Designing a minibinder against a bacterial Se/S carrier-like protein

We begin with a phenylalanine near the target's amino terminus, flanked by others of its kind on a helix rich in lysines. The target is a bacterial protein, annotated as a putative Se/S carrier protein-like domain-containing protein, and its partner is a helical minibinder of 69 residues. Every structure and every change in binding here comes from computation, not from measurement.

Here is the target: MLKFFKKFRLSSDKKKDADVEKGFLLFENTSEVIRAEELLKKAGFPVKVKAPPPEVRQGCDMVIEFPLMLKLEISRFLEENNLRPLSLVPVEDPLLEPVDMCRVKDFGDYIMIHVANMKITVDKRNKAIVNISGGGCPDVPFLASIMVGKPLDQTPEPRAFGHTLCGYTLQLALEEAKKRCLPS

And here is the starting binder: SAFLERYKRMMAEVTSPEEFDAVNAEMFGLFESEEDLERYHRENGMTDAEFEELERVYEEMYEKFYANQ

Predicted complex (target, then binder):
């Protein structure tokens, strides 16, 4: 795996990721975004969920970022699945780049990842989850009971327990914690 | 994997280095690193064998267009 992407990135000499033209799929609510992402990924489309810049926000605080050259194919696929976005917006201005869903606070020995109302706190020294919180989320007591105290690479994953917004956002936070705390 | 099948289908129609680069930008351009891509696709069910096949297809096409330039 690493060898071909290393060749691809090295031979392009940087900014290759910034050269792809991108668009946003905007939806009325977060449940549509979550379903659309699932369907698109199952169909093999490369997509990511991002927070929209305020200037383009419509409906909810989540958008799907996609390669603009796939616009027509993605539009047709979503229509066939009865999941039409509010709009399909090209990213034309670098200042309108999407915001990552995760906000990260580093407290030295601990790191906290925020996604929406969900927070996961990790002890960087031993890579263990020390706290999970999320205001107004009924899933938190259960998820915390099975995840707190576990190493990041040995914890149950929230996605295994359904497709609630809380589970989805906690899964995003867990993935960011793994990215920052575990060796590659 | 639907991603691998899509990549192979798109590459079957590529006839130039410009088309090869365009397909790669479309399919890989959203990912920030090799680690980002690997995590994304493993979490969506791509196996180690499928990642190896993806690499093989990429390398075959790369040699086809850039070894002859």

Each design makes one or two replacements in the best binder so far, which I call the incumbent.

Our first design has phenylalanine in place of Glu34, a residue of helix 3 that rests against the target's Leu2 and Phe5. Introducing it lowers the predicted affinity. The ring meets the target's Phe5, Lys6 and Leu10 but leaves Leu2, and the salt bridge from binder Glu59 to target Lys7 disappears. Hydrophobic neighbours, it seems, need not call for a hydrophobic side chain.

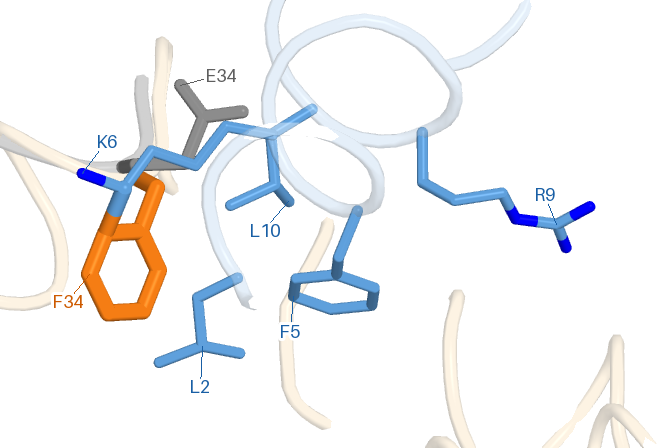
Phenylalanine in place of Glu34 near target Leu2, Phe5, Lys6 and Leu10, with the old side chain gray, the new one orange and the target's residues blue. Dashes in these pictures mark polar contacts in a single prediction; the discussion ignores those that don't recur across predictions.

Next, in the loop before helix 3, we have tyrosine in place of Leu30 and methionine in place of Glu32. The leucine nestles among the target's Lys22, Val47, Glu65, Phe66 and Pro67, its backbone hydrogen-bonded to Lys48, while the glutamate lies near the like-charged target Asp100. The likely effect is that binding gets much weaker. The binder cannot be placed reliably, so we have no new contacts to read. Tyrosine may be too large for that pocket, but either replacement could be responsible.

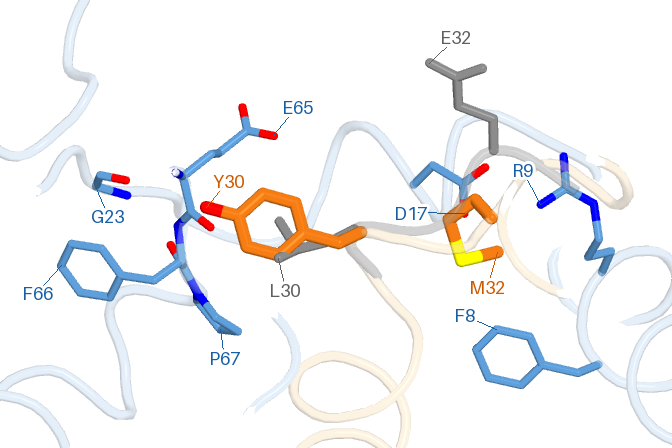
Tyrosine in place of Leu30 and methionine in place of Glu32, laid onto the earlier pose near target Phe8, Glu65, Phe66 and Pro67.

Now take phenylalanine in place of Tyr40, on helix 3, where the tyrosine touches target Lys41 and hydrogen-bonds to the backbone of target Val47. Bearing this replacement, the binder is predicted to bind about as strongly as before. The bond goes with the hydroxyl, but the ring contacts target Lys41 and Pro46, and binder Glu43 gains a salt bridge to that lysine, perhaps in compensation. We keep the tyrosine.

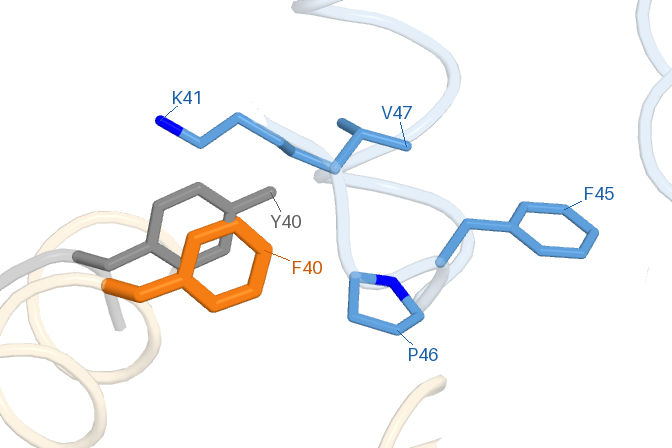
Phenylalanine in place of Tyr40, beside target Lys41, Pro46 and Val47.

On helix 2, we put methionine in place of Ala25, which only grazes target Val20, and alanine in place of Glu26, which lies against target Met69. This binder should bind more avidly than the incumbent, and it takes over that role. The methionine reaches target Phe8 and Val20, while the new alanine keeps the Met69 contact, joined by binder Ala22. Filling a hydrophobic gap and removing a charge from a nonpolar surface could both help, and we cannot divide the credit.

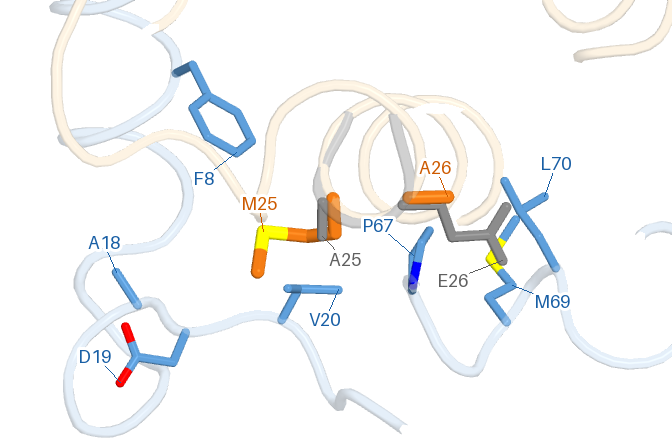
Methionine in place of Ala25 and alanine in place of Glu26, with target Phe8, Val20 and Met69.

Then comes aspartate in place of Glu34, with tryptophan in place of Tyr58 on helix 4. The glutamate now hydrogen-bonds to the backbone of target Leu2; the tyrosine lies along target Phe4, Lys7 and Phe8, bonding to the backbone of the last. Introducing the pair leaves the computed affinity about unchanged, and the incumbent stays. Aspartate still touches target Leu2 and Phe5 and finds the backbone of Lys6, so it may do much the same job. Tryptophan retains the aromatic neighbours but loses Lys7 and the hydrogen bond.

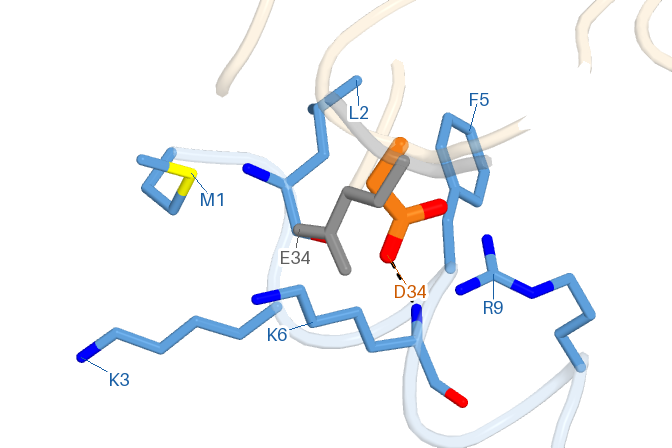
Aspartate in place of Glu34, near target Leu2, Phe5 and Lys6.

Consider serine in place of Phe28, whose ring projects from helix 2 onto target Phe4 and Phe8, together with methionine in place of Glu34, the partner of target Leu2 and Phe5. The expected effect is far weaker binding. Serine keeps only Phe8, and methionine only Phe5. Losing both an aromatic contact and a hydrogen bond plausibly loosens the grip on the target's amino-terminal helix.

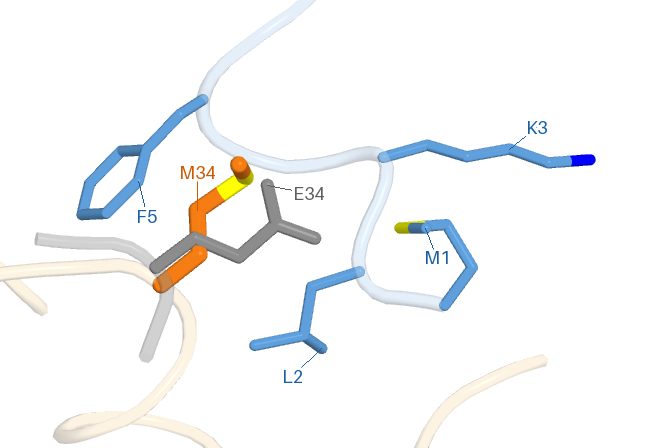
Methionine in place of Glu34, near target Met1, Leu2 and Phe5.

Another design has tryptophan in place of Phe28, against those same aromatic rings, and glutamine in place of Asp36, which forms a salt bridge from helix 3 to target Lys48. Bearing these replacements, the modelled binder binds less strongly. Tryptophan still meets target Phe4 and Phe8, but glutamine hardly reaches Lys48, which pairs with binder Glu32 instead. The cost could come from the extra bulk, the missing charge, or both.

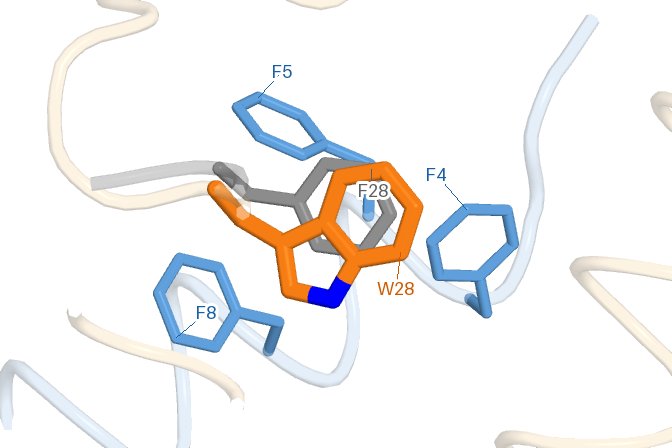
Tryptophan in place of Phe28, among target Phe4, Phe5 and Phe8.

Now we have arginine in place of Glu32, which just brushes target Phe5 and Arg9, and leucine in place of Asn44, which touches target Lys41 from helix 3. This binder should bind less avidly than the incumbent. Arginine gains target Phe8 and a salt bridge to target Asp19, and leucine adds target Pro46. But the pose shifts: binder Leu30 leaves target Val47, and binder Glu34 loses its bond to target Leu2. The new contacts apparently come at the expense of more useful ones.

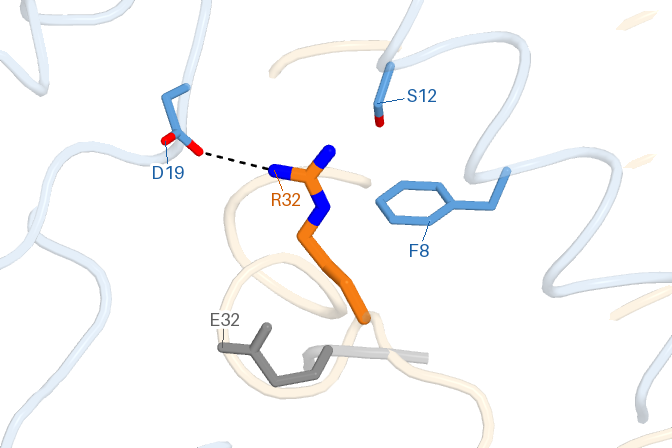
Arginine in place of Glu32, with the old binder laid onto the new pose, near target Phe8, Ser12 and Asp19.

On helix 4, take methionine in place of Phe51, which leans on target Leu2. Introducing it makes little difference to the predicted affinity, so it is not kept. Methionine touches the same leucine, suggesting that a flexible hydrophobic chain can stand in for the ring in this setting.

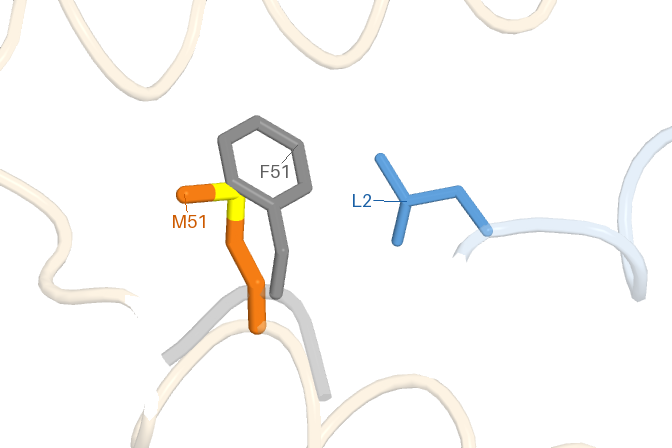
Methionine in place of Phe51, beside target Leu2.

Back on helix 3, we try glutamine in place of Glu43, which sits against another acid, target Glu175. The likely effect is that binding gets neither stronger nor weaker. A hydrogen bond to Glu175 replaces the pairing of like charges, but water may already screen that repulsion. The glutamate stays.

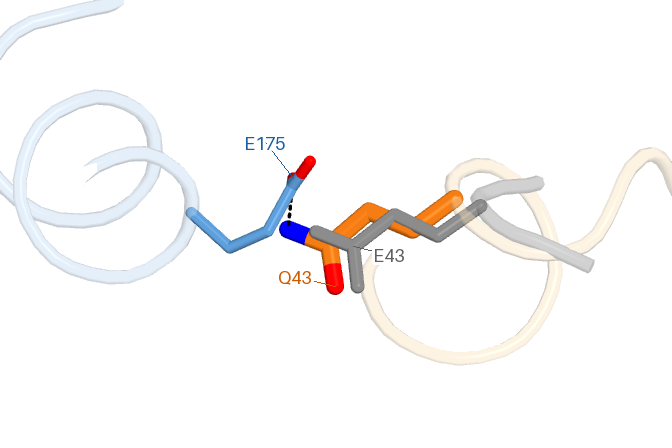
Glutamine in place of Glu43, beside target Glu175.

One turn away, we put tryptophan in place of Arg39, which contacts target Lys179. Bearing the tryptophan, the binder is expected to bind with much the same strength, and the incumbent stands. The ring spreads across the target's Lys178, Lys179, Leu182 and Ser184. These lie at the end of the chain, where extra contact may be worth little.

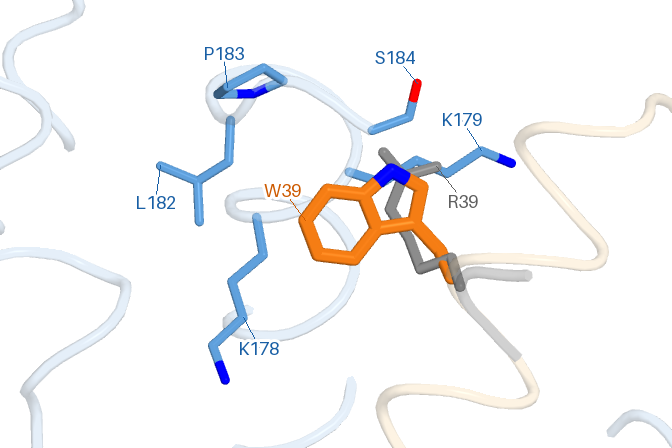
Tryptophan in place of Arg39, with target Lys178, Lys179, Leu182 and Ser184.

Next is histidine in place of Asp21, a helix 2 residue that skims target Ser11. This binder should bind about as avidly as the incumbent, which we retain. Histidine settles against target Ser12 and Lys15, a polar patch that probably offers little to bury.

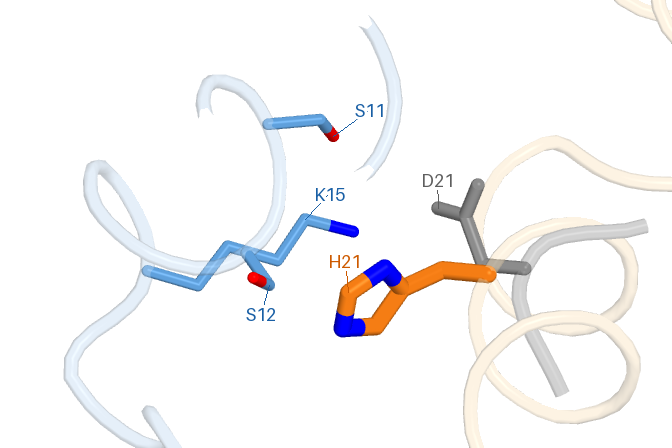
Histidine in place of Asp21, near target Ser11, Ser12 and Lys15.

On the same helix, consider serine in place of Glu19, which has no lasting contact with the target. Introducing it raises the predicted affinity, and this design becomes the incumbent. Serine makes no lasting contact either. Elsewhere, binder Glu32 gains a salt bridge to target Lys179, and binder Tyr40 a hydrogen bond to the backbone of target Phe45. The effect may be indirect; the local contacts do not explain it.

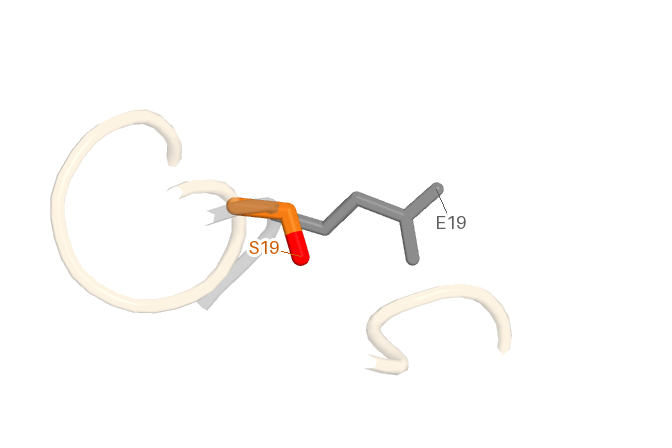
Serine in place of Glu19, with no target residue close enough to be drawn.

With that serine carried forward, we return to methionine in place of Phe51, still a neighbour of target Leu2. The likely effect is that binding gets weaker. Methionine now touches target Met1 instead, and the bridge from binder Glu32 to target Lys179 is lost. A replacement tolerated in one background can be costly in another, perhaps here because a flexible chain has other places to settle.

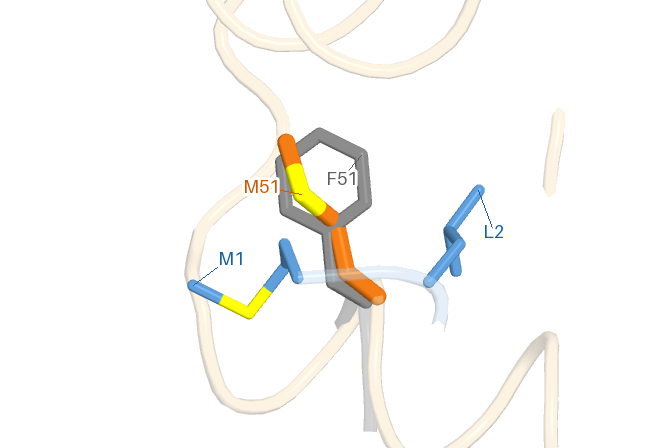
Methionine in place of Phe51, beside target Met1 and Leu2.

Then we have serine in place of Ala22, on helix 2, now at the very edge of contact with target Met69. Bearing this replacement, the binder has about the same computed affinity, and alanine stays. Serine is just as marginal a neighbour of Met69, so its hydroxyl probably has little to gain or disturb.

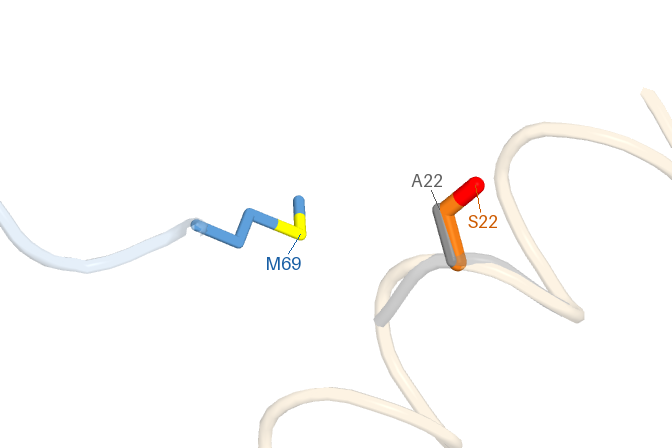
Serine in place of Ala22, near target Met69.

Now take tryptophan in place of Phe28 with leucine in place of Glu34. The phenylalanine contacts target Phe4 and Phe8; the glutamate contacts target Met1, Leu2 and Phe5 and bonds to the Leu2 backbone. This binder should bind far less avidly than the incumbent. Tryptophan adds target Phe5, but leucine keeps only that residue, and binder Met25 loses target Phe8. Neither replacement is tested alone, though every design with a nonpolar residue at binder position 34 fares worse, which suggests a need for a polar group there.

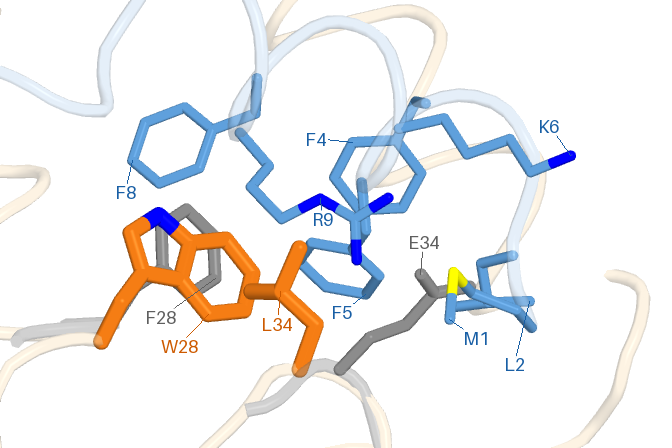
Leucine in place of Glu34 and tryptophan in place of Phe28, with target Leu2, Phe4, Phe5 and Phe8.

In the loop, we try tryptophan in place of Leu30, enclosed by the target's Val20, Lys22, Val47, Glu65, Phe66 and Pro67. Introducing it sharply lowers the predicted affinity. The ring keeps most of those neighbours, trading Val47 for target Pro46 and Lys48, and the backbone hydrogen bond survives. Next door, however, binder Phe31 loses target Phe5, Pro46 and Lys48. I infer that the larger ring overfills the site and displaces its neighbour.

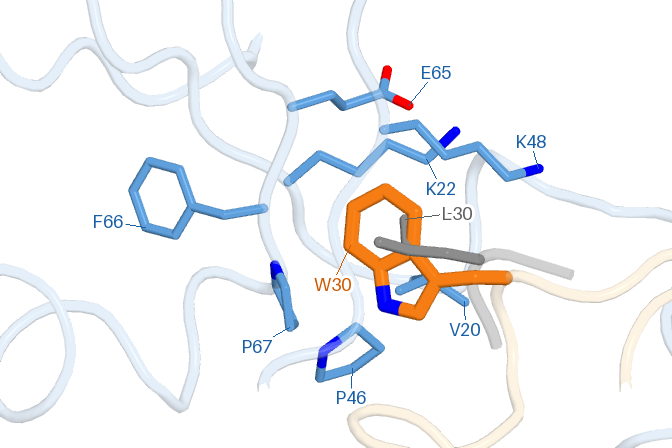
Tryptophan in place of Leu30, among target Val20, Lys22, Pro46, Lys48 and Phe66.

Consider leucine in place of Ala26, which touches target Met69, with tryptophan in place of Tyr58, the partner of target Phe4, Lys7 and Phe8. The expected effect is that binding gets much weaker. Leucine extends to target Pro67 and Leu70, but binder Met10 loses Leu70, and binder Leu30 loses its backbone bond to target Lys48. Tryptophan gives up the bond to Phe8. Since that tryptophan is tolerated in an earlier pairing, crowding by leucine is the likelier cause, though it is not isolated.

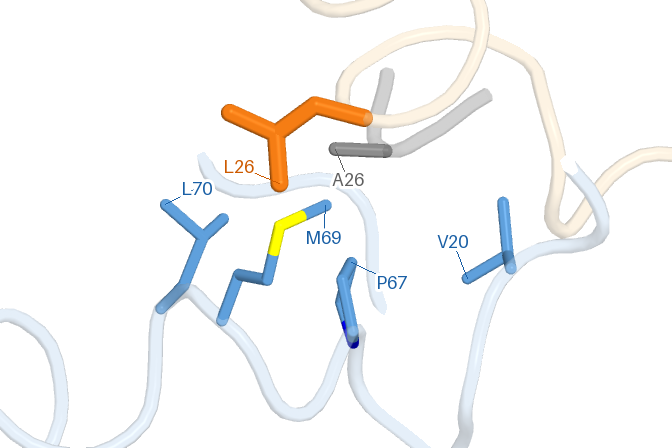
Leucine in place of Ala26, near target Pro67, Met69 and Leu70.

The best design overall, then, has serine in place of Glu19, methionine in place of Ala25 and alanine in place of Glu26. It is predicted to bind far better than the starting binder, with a confidently modelled interface.

Here is its sequence: SAFLERYKRMMAEVTSPESFDAVNMAMFGLFESEEDLERYHRENGMTDAEFEELERVYEEMYEKFYANQ

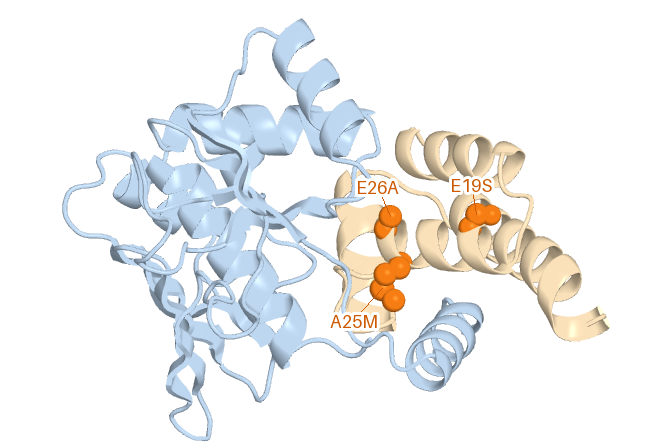
The whole final complex, with the target pale blue, the binder pale orange and the side chains that differ from the start as orange spheres.

So what does this target want? The predictions favor hydrophobic cover for its Leu2, Phe4, Phe5 and Phe8, supplied by the binder's Met25, Phe28, Phe31, Leu37, Phe51 and Tyr58. They favor a leucine at binder position 30, fitted against the target's strands, an acidic side chain at 34 that can accept a backbone hydrogen bond, and probably aspartate at 36, facing target Lys48. On helix 2, they favor methionine at 25 together with a small alanine at 26, and serine over glutamate at 19.

Binder positions 21, 22, 39, 40 and 43 tolerate the replacements tried, without gain. The predictions argue against large rings at 30 and nonpolar residues at 34 and, less certainly because the replacements come in pairs, against resizing Phe28, enlarging Ala26, or combining arginine at 32 with leucine at 44. They favor a larger side chain only where it leaves its neighbours' contacts intact.